Nanobody edits against the sulfur reduction protein DsrE

A leucine on one of the helices of bacterial DsrE offers a hydrophobic foothold, with an arginine, a histidine and several glutamates nearby. The binder facing this site is a 125-residue nanobody. Nothing here is measured at the bench: the structures and the effects on binding are all computational predictions.

The target sequence is MKIGIIRNPNEPETVWNAFRFGVTSLLMEHEVKVFLLGKGVESESIQDKKFNVQEQIGLFVEHKGQIFAC

The starting nanobody is QVQLVESGGGSVQAGGSLRLSCAASGYVSSLKTFGWFRQAPGKEREGVAALTPDYDATYYADSVKGRFTVSLDNAKNTVYLQMNSLKPEDTALYYCAASTRVLNPRRGDREADYWGQGTQVTVSA

Folding the sequences together gives this model.
């Protein structure tokens, strides 16, 4: 199954949840594409003590998730 | 610095049930993926069931689906394999394995960092 995720906000919890959902889907052997729009293109630079966005993005890429910046 | 100890193996007649336990000790907070493997005499080791708990992802081999259930008790750091409707073909040495990486549980995985010594399950006709 193919899953597309479109991210416009760069708020840490929102981005963390989106990539965590992506990782979960990849672990269930779905294909996942994330499309970063607007301020969402800043997702890879997010620093937050409670929501480790960098960790979720790392796992997403490790498990063959695809990220596109528009 | 992690030790895995299996228990709960034994002999049972076909149609019976057993519950295997895998107690983890040491630096258990580092463990991210758990698996059960088995090896029958003269055969290659095969993946039976696995889970990646943080993502609620599980895997079962086709030969055991609907009969076996893998679970984790976080409070006891113990992984269980509930085996129901056992068949003679389930006879094997069962191993618990764990990885410090978040892995796809279906892959089963040669990337396990820690292995138990195994517990024997024997199912008689």
């Amino acid at each position: 199954m193919k899953i597309g995720i479109i991210r416009n906000p760069n708020e840490p919890e929102t981005v963390w949840n989106a990539f965590r959902f992506g990782v979960t889907s990849l672990l269930m052997e779905h294909e996942v594409k994330v499309f970063l729009l607007g301020k969402g293109v800043e997702s890879e630079s997010i620093q937050d003590k409670k929501f480790n966005v960098q960790e979720q993005i790392g796992l997403f890429v490790e498990h063959k998730g695809q990220i596109f910046a528009c | 610095q992690v030790q895995l100890v299996e228990s709960g193996g034994g002999s049972v007649q076909a149609g019976g049930s057993l519950r295997l336990s895998c107690a983890a000790s040491g630096y258990v907070s580092s463990l991210k993926t758990f698996g059960w493997f088995r090896q029958a005499p003269g055969k290659e080791r095969e993946g039976v069931a696995a889970l990646t708990p943080d993502y609620d992802a599980t895997y079962y081999a086709d030969s055991v689906k609907g009969r076996f259930t893998v679970s984790l008790d976080n409070a006891k750091n113990t992984v269980y394999l509930q085996m129901n409707s056992l068949k003679p073909e389930d006879t094997a040495l069962y191993y618990c394995a764990a990885s410090t990486r978040v892995l796809n549980p279906r892959r089963g995985d040669r990337e396990a960092d820690y292995w138990g010594q195994g517990t024997q399950v024997t199912v008689s006709a």

Numbering runs sequentially along each chain, not by an antibody scheme. The leucine is the target's Leu27. At the outset, Tyr55 of the nanobody's CDR2 lies against it and against target Arg20, Val23 and Thr24, while hydrogen bonding to Gln56. Binder Ala57 and Asn104 also rest on Leu27. In CDR3, Arg101 and Arg106 form salt bridges with target Glu62 and Glu29, respectively. Each mutant is built on, and compared with, the best design so far, the incumbent.

We begin with valine 102 to serine in CDR3, and predicted binding is weaker. The valine sits against target Leu59 while its backbone hydrogen bonds to His63. With serine, the complex has no reliable pose. Serine could still offer that backbone bond, so the likelier loss is the nonpolar surface that covers the leucine.

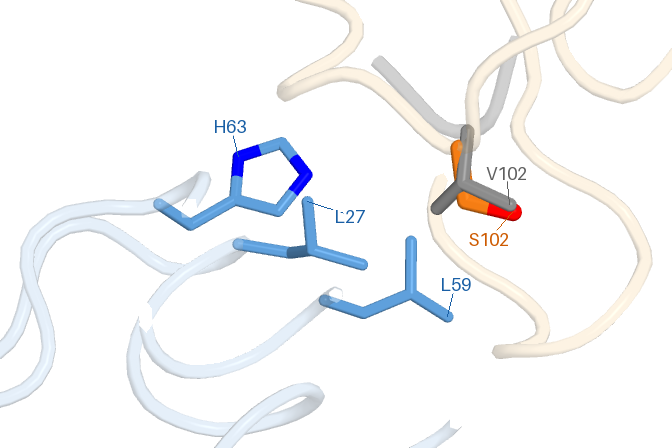
Valine 102 to serine is shown beside target Leu27, Leu59 and His63, with the old side chain gray, the new one orange and target residues blue. The close-ups each come from a single predicted structure, whose polar contacts are dashed; the discussion ignores those that don't recur across predictions.

Changing tyrosine 55 to histidine together with alanine 57 to tryptophan is expected to reduce affinity. Both CDR2 residues contact target Leu27 beforehand, and afterwards the nanobody cannot be placed with confidence. Histidine may be too short to span the tyrosine's patch, or tryptophan too bulky for the alanine's place. The pairing leaves that open.

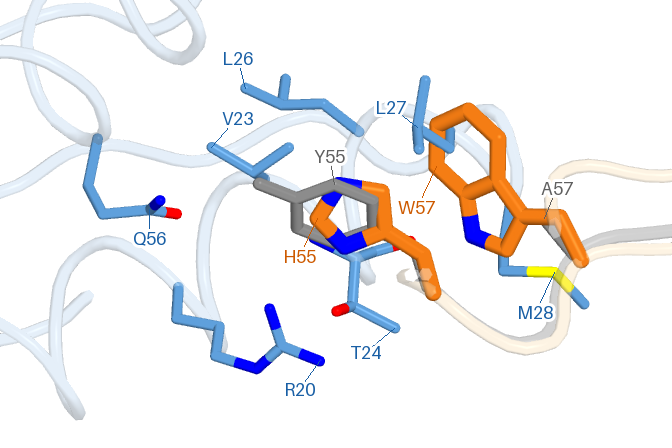
Tyrosine 55 to histidine and alanine 57 to tryptophan are laid onto the earlier pose, near target Arg20, Val23, Thr24, Leu27 and Gln56.

The next mutant combines lysine 32 to arginine, threonine 52 to tryptophan and aspartate 109 to alanine, and it is predicted to boost binding greatly. In CDR1, the lysine has no steady partner, whereas Arg32 forms a salt bridge with target Glu55. In CDR2, the threonine only grazes Leu27, whereas Trp52 packs against it. Position 109 makes no steady contact either way. Elsewhere, binder Val102 gains Leu27 and Arg107 pairs with Glu62, while Tyr55 lets go of Thr24 and Leu27. Better burial of the leucine and new charge pairs are plausible causes, though no single edit can take the credit. All three go into the new incumbent.

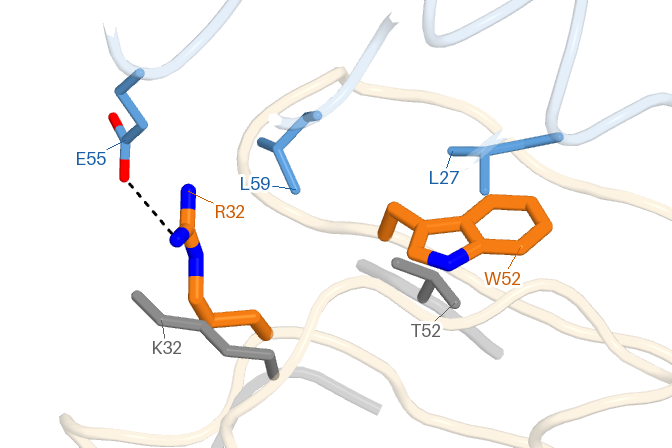
Threonine 52 to tryptophan and lysine 32 to arginine appear with target Leu27, Glu55 and Leu59.

A CDR3 mutant with arginine 101 to tyrosine, leucine 103 to arginine and asparagine 104 to glutamine underperforms badly in silico. In the incumbent, Arg101 pairs with target Glu62, Leu103 brushes Leu27 and His63, and Asn104 rests on Leu27. The mutant finds no convincing pose. Removing one charge partner and putting a new charge beside a hydrophobic patch could both contribute.

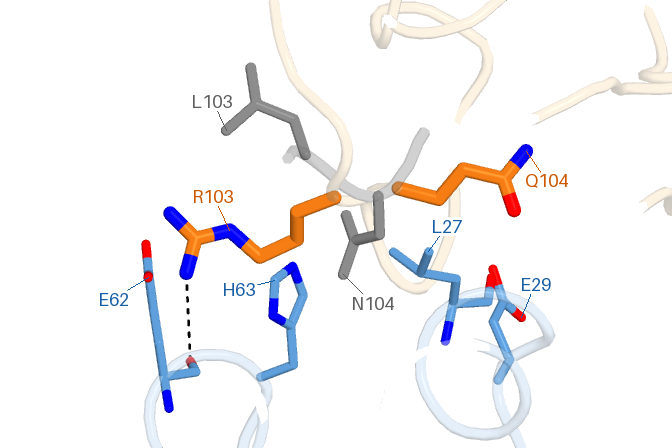
Asparagine 104 to glutamine and leucine 103 to arginine are drawn with target Leu27, Glu29, Glu62 and His63.

Leucine 103 to valine with arginine 107 to tyrosine is expected to hurt binding. The valine keeps only a light touch on target His63. The tyrosine, lacking a charge, gives up the salt bridge to Glu62 and merely skims target Lys64. Binder Tyr55 gains Leu27, Ala57 gains Met28 and Lys65 pairs with Glu29, but these additions apparently do not make up for what is lost.

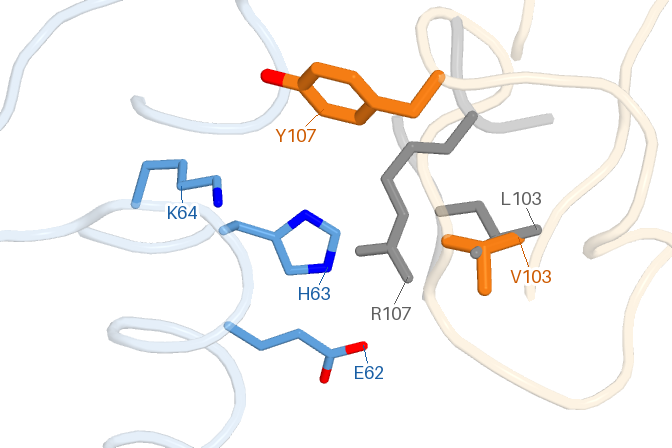
Arginine 107 to tyrosine and leucine 103 to valine are seen near target Glu62, His63 and Lys64.

With threonine 58 to lysine, arginine 101 to leucine and arginine 106 to lysine, predicted binding is much weaker. The threonine has only slight contact with target Met28, but the arginines form salt bridges to Glu62 and Glu29. No dependable pose remains. Leucine cannot pair with an acid, and lysine keeps the charge without arginine's broad hydrogen-bonding group, so disturbing both links at once is a reasonable suspect.

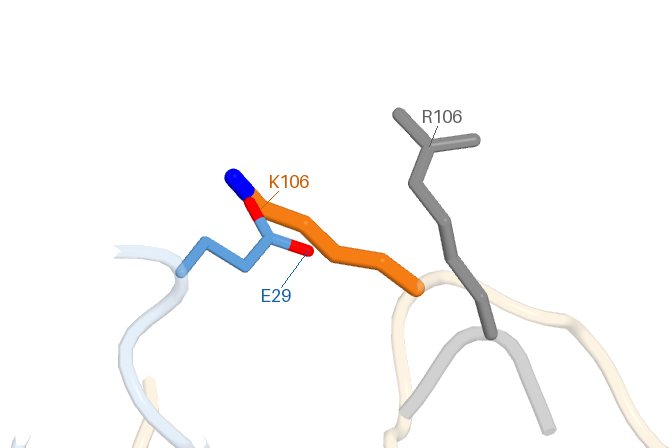
Arginine 106 to lysine is laid onto the earlier pose beside target Glu29.

Taking tyrosine 55, tyrosine 59 and arginine 101 each to isoleucine is predicted to diminish binding sharply. Binder Tyr55 covers target Arg20, Val23 and Gln56 and hydrogen bonds to the last, Tyr59 lightly meets Leu27, Met28 and Glu29, and Arg101 holds Glu62. The mutant's placement is uncertain. Isoleucine supplies no ring, hydroxyl or charge, which suggests that hydrophobicity alone is a poor substitute on this mixed surface.

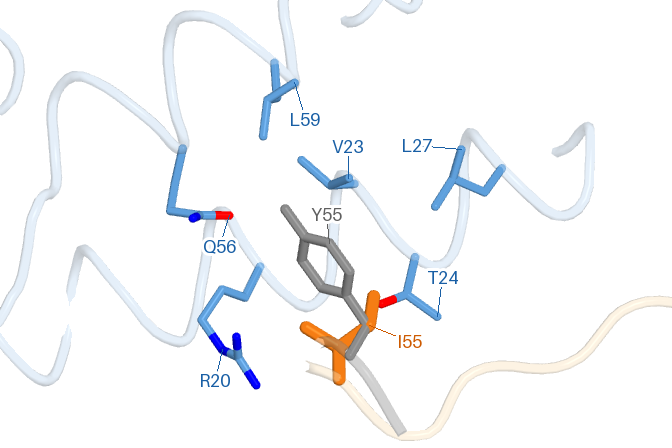
Tyrosine 55 to isoleucine is superimposed on the earlier pose, near target Arg20, Val23, Leu27 and Gln56.

Tryptophan 52 to tyrosine, tyrosine 55 to threonine and arginine 106 to lysine together are expected to reduce affinity severely. The old side chains engage target Leu27, the patch around Arg20 and Gln56, and Glu29, respectively, and the new ones yield no trustworthy complex. Each replacement is smaller, so lost reach may be the common problem, but their shares cannot be separated.

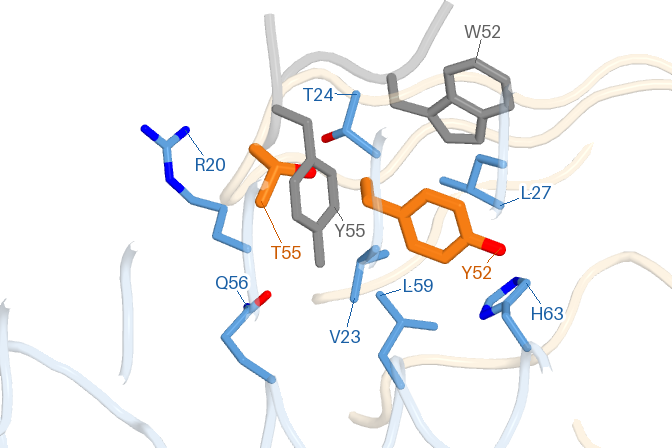
Tyrosine 55 to threonine and tryptophan 52 to tyrosine are shown with target Arg20, Val23, Leu27 and Gln56.

In CDR2, aspartate 54 to glutamate with threonine 58 to valine outperforms the incumbent in silico. Position 54 keeps its backbone hydrogen bond to target Arg20, and position 58 still only grazes Met28. The visible gain is next door, where binder Tyr55 returns to Leu27. The loop may settle a little differently, although the edited residues' own contacts do not explain the result. Both edits are carried forward.

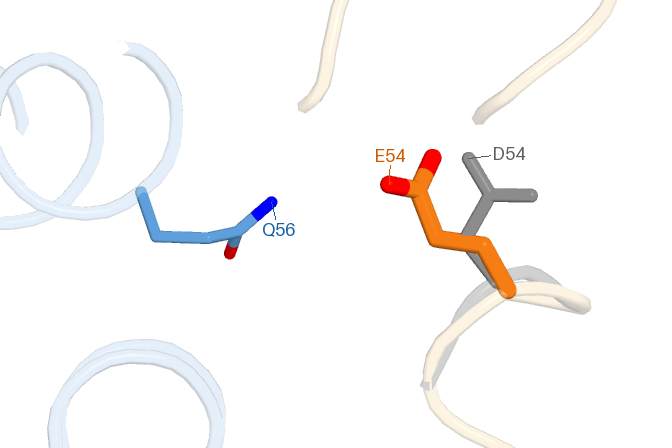
Aspartate 54 to glutamate is drawn beside target Gln56.

Valine 102 to threonine, on its own, is predicted to diminish binding greatly. The valine now lies against both target Leu27 and Leu59, with its backbone bonded to His63, and the threonine mutant has no well-defined pose. Threonine has nearly the same shape but swaps a methyl for a hydroxyl. Taken with the serine result, this suggests that a polar group is costly against these leucines.

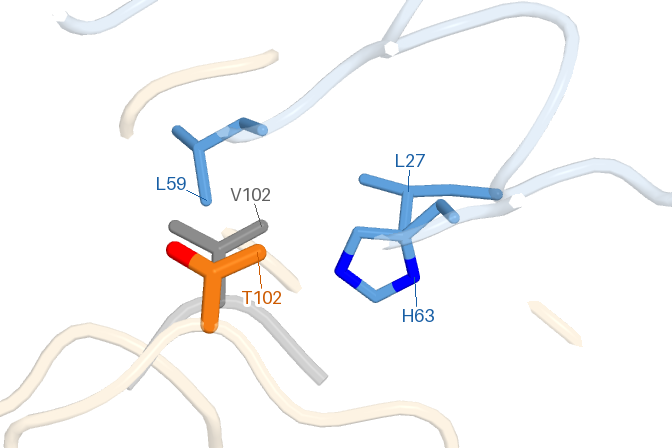
Valine 102 to threonine appears among target Leu27, Leu59 and His63.

For alanine 57 to valine, predicted binding is far weaker. The alanine by now just brushes target Thr24 and Met28, whereas the valine packs on Thr24. An added contact does not account for such a drop. A branched side chain might strain this part of CDR2, but that is conjecture.

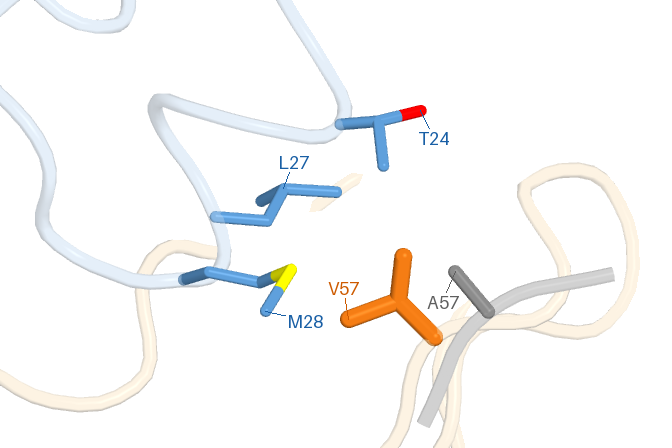
Alanine 57 to valine is shown with target Thr24, Leu27 and Met28.

A mutant carrying tryptophan 52 to isoleucine, alanine 57 to leucine and arginine 106 to histidine underperforms in silico. Ile52 stays on target Leu27, and Leu57 spreads over Thr24, Leu27 and Met28. His106 trades the Glu29 salt bridge for packing on Met28 and Glu29 and a hydrogen bond to the Leu27 backbone. Binder Asn104 gains a hydrogen bond to Glu29 and Pro105 packs on Leu27, but Arg107 loses Glu62. The extra contacts seem not to repay the loss of two salt bridges.

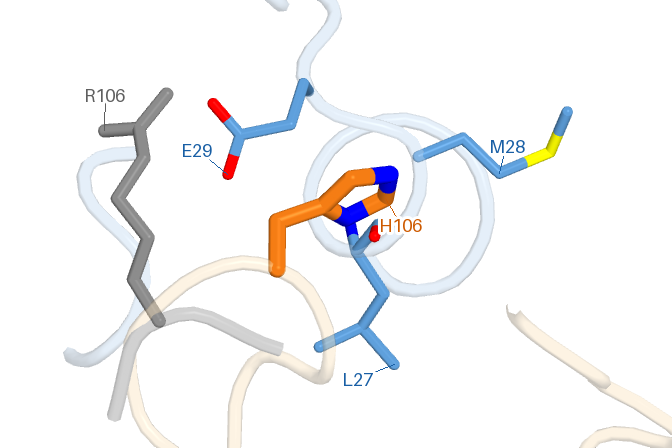
Arginine 106 to histidine is seen against target Leu27, Met28 and Glu29.

Combining tyrosine 59 to alanine, leucine 103 to phenylalanine and arginine 107 to proline is expected to hurt binding badly. In the incumbent, the tyrosine lies on target Met28 and Glu29, the leucine skims Leu27 and His63, and the arginine pairs with Glu62. The mutant cannot be positioned reliably. It loses both a ring and a charge, and proline may also distort CDR3.

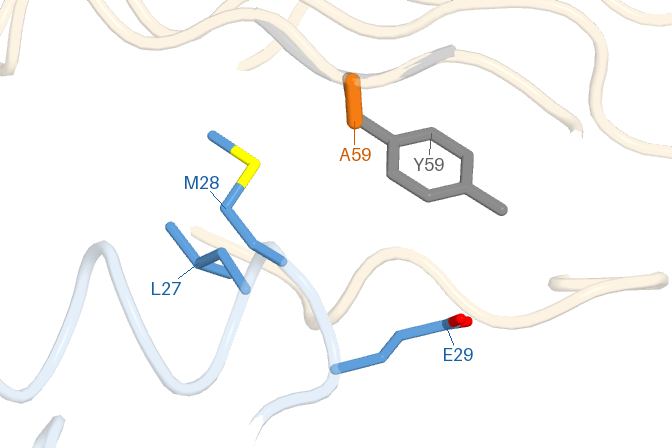
Tyrosine 59 to alanine is laid onto the earlier pose, near target Leu27, Met28 and Glu29.

Proline 105 to leucine in CDR3 is expected to enhance affinity. The proline has a glancing contact with target Leu27, and the leucine has no steady contact at all, so the interface offers no direct explanation. Releasing proline's backbone constraint may help the loop present its neighbouring residues. This mutant becomes the incumbent.

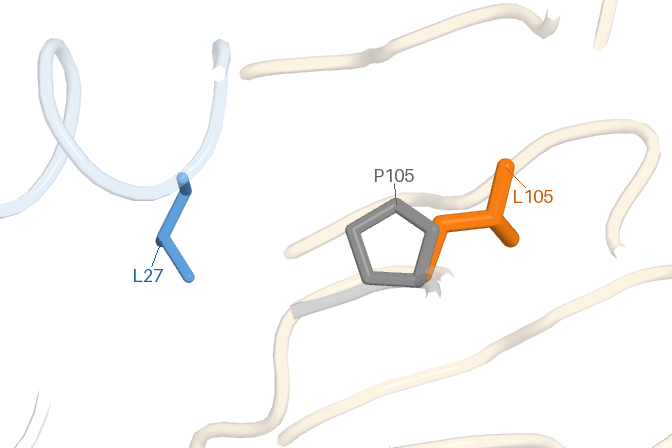
Proline 105 to leucine is drawn near target Leu27.

Next door, asparagine 104 to histidine makes predicted binding much weaker. The asparagine packs on target Leu27. Histidine does too, adding a hydrogen bond to that residue's backbone and contact with Glu29. These contacts do not explain the decline. Perhaps the position favors a compact side chain, which would also fit the earlier mutant containing glutamine.

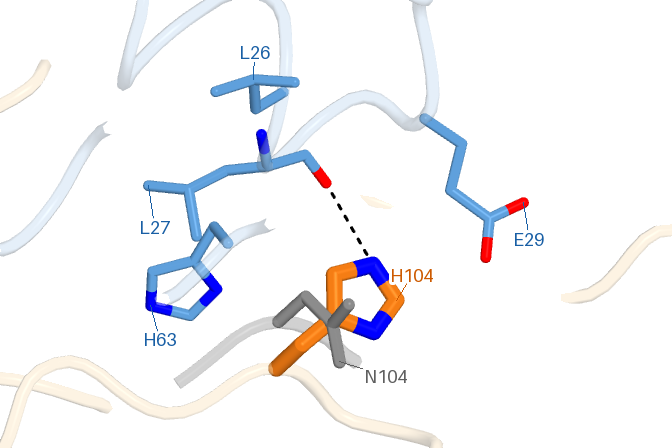
Asparagine 104 to histidine appears with target Leu26, Leu27, Glu29 and His63.

Leucine 103 to glycine is predicted to diminish binding steeply. The leucine only brushes target Leu27 and His63, and glycine keeps the touch on His63, but the effects spread. Binder Tyr59 loses Met28, Asn104 loses Leu27 and Arg107 loses Glu62. Meanwhile Ala57 settles on Leu27 and Met28, and Arg106 bonds to the Leu27 backbone. The leucine probably supports the shape of CDR3 more than it grips the target.

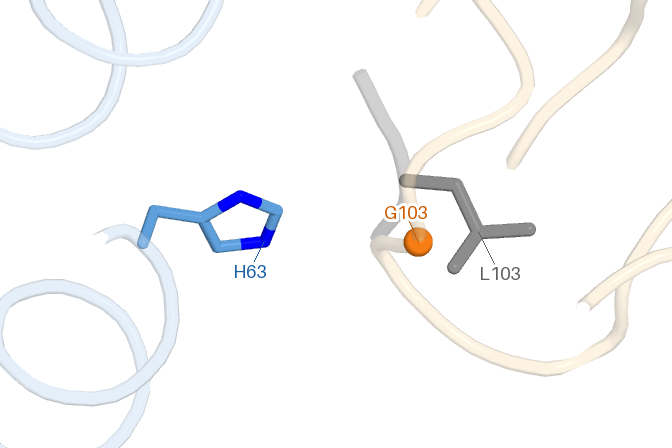
Leucine 103 to glycine is shown beside target His63.

Tyrosine 59 to glutamate with leucine 103 to tyrosine is expected to reduce affinity greatly. Binder Tyr59 packs on target Met28 and Glu29 and hydrogen bonds to the latter. The glutamate keeps only Met28, and may be repelled by the neighbouring acid. Tyr103 touches as lightly as the leucine does. Binder Tyr55 gains Thr24, but Val102 loses target Leu59 and Arg107 loses Glu62, so a disturbed CDR3 may share the blame.

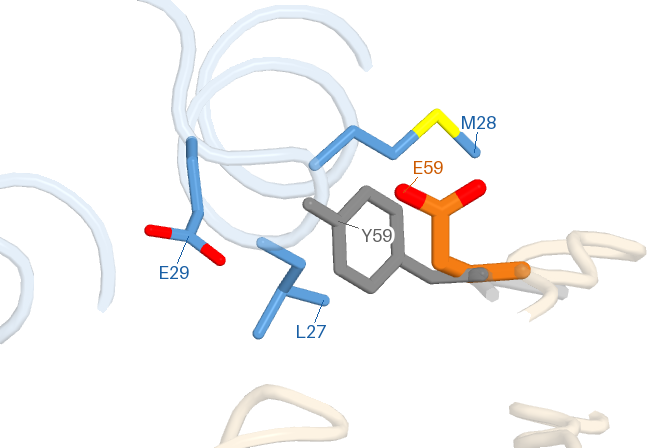
Tyrosine 59 to glutamate is seen with target Leu27, Met28 and Glu29.

With arginine 32 to isoleucine, tryptophan 52 to isoleucine and valine 102 to leucine, the mutant underperforms by a wide margin in silico. The originals supply the salt bridge to target Glu55, packing on Leu27 and Leu59, and the backbone bond to His63. The replacements give no credible pose. Ile52 has appeared before in a well-placed complex, so the lost charge or a crowded position 102 may matter more, though neither is tested alone.

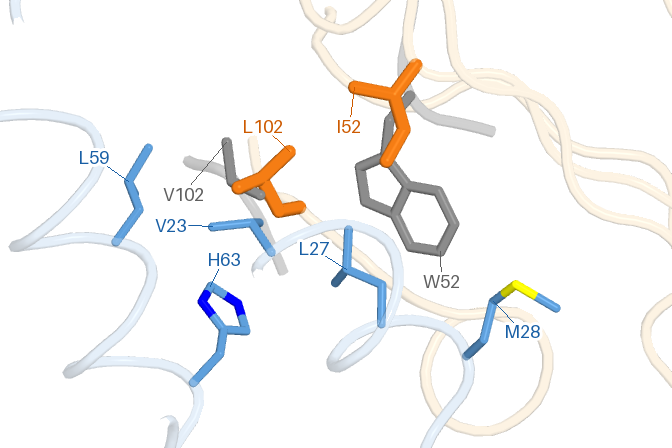
Valine 102 to leucine and tryptophan 52 to isoleucine are drawn with target Val23, Leu27, Met28, Leu59 and His63.

The best design overall is the incumbent carrying Arg32, Trp52, Glu54, Val58, Leu105 and Ala109. Its predicted binding is far stronger than that of the starting nanobody, and its interface is modelled with confidence.

Its sequence is QVQLVESGGGSVQAGGSLRLSCAASGYVSSLRTFGWFRQAPGKEREGVAALWPEYDAVYYADSVKGRFTVSLDNAKNTVYLQMNSLKPEDTALYYCAASTRVLNLRRGAREADYWGQGTQVTVSA

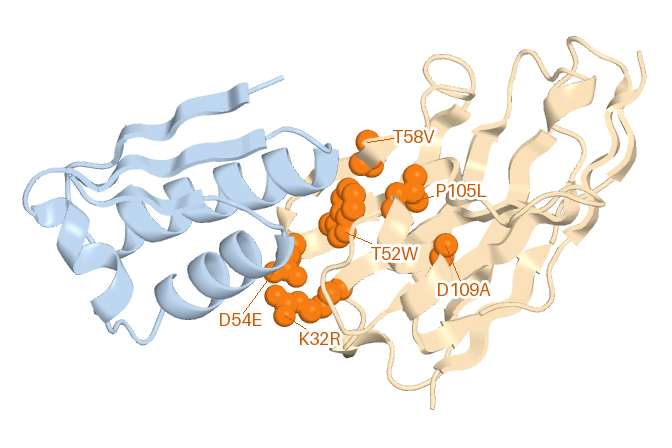
The whole final complex is shown with the target pale blue, the binder pale orange and the side chains that differ from the start as orange spheres.

On this target, the predictions favor a well-covered Leu27 surrounded by polar links. Binder Trp52, Tyr55, Val102 and Asn104 share that leucine. The clearest preference is for a small, branched, nonpolar side chain at 102, which also meets target Leu59. Tyrosines suit binder positions 55 and 59, where the rings pack and hydrogen bonds reach Gln56 and Glu29, while the backbone at 54 holds Arg20. Arginines at 32, 106 and 107 answer target Glu55, Glu29 and Glu62. Arg101 is not among the final contacts, yet every mutant replacing it fares poorly. The support for these tyrosines and arginines comes from combined edits, so it is less secure.

The predictions argue against a hydroxyl at binder position 102, against enlarging Ala57 or Asn104, and against stripping away Leu103, however little it touches. They also discourage trading salt bridges for extra packing, since several mutants gain contacts and still lose predicted affinity.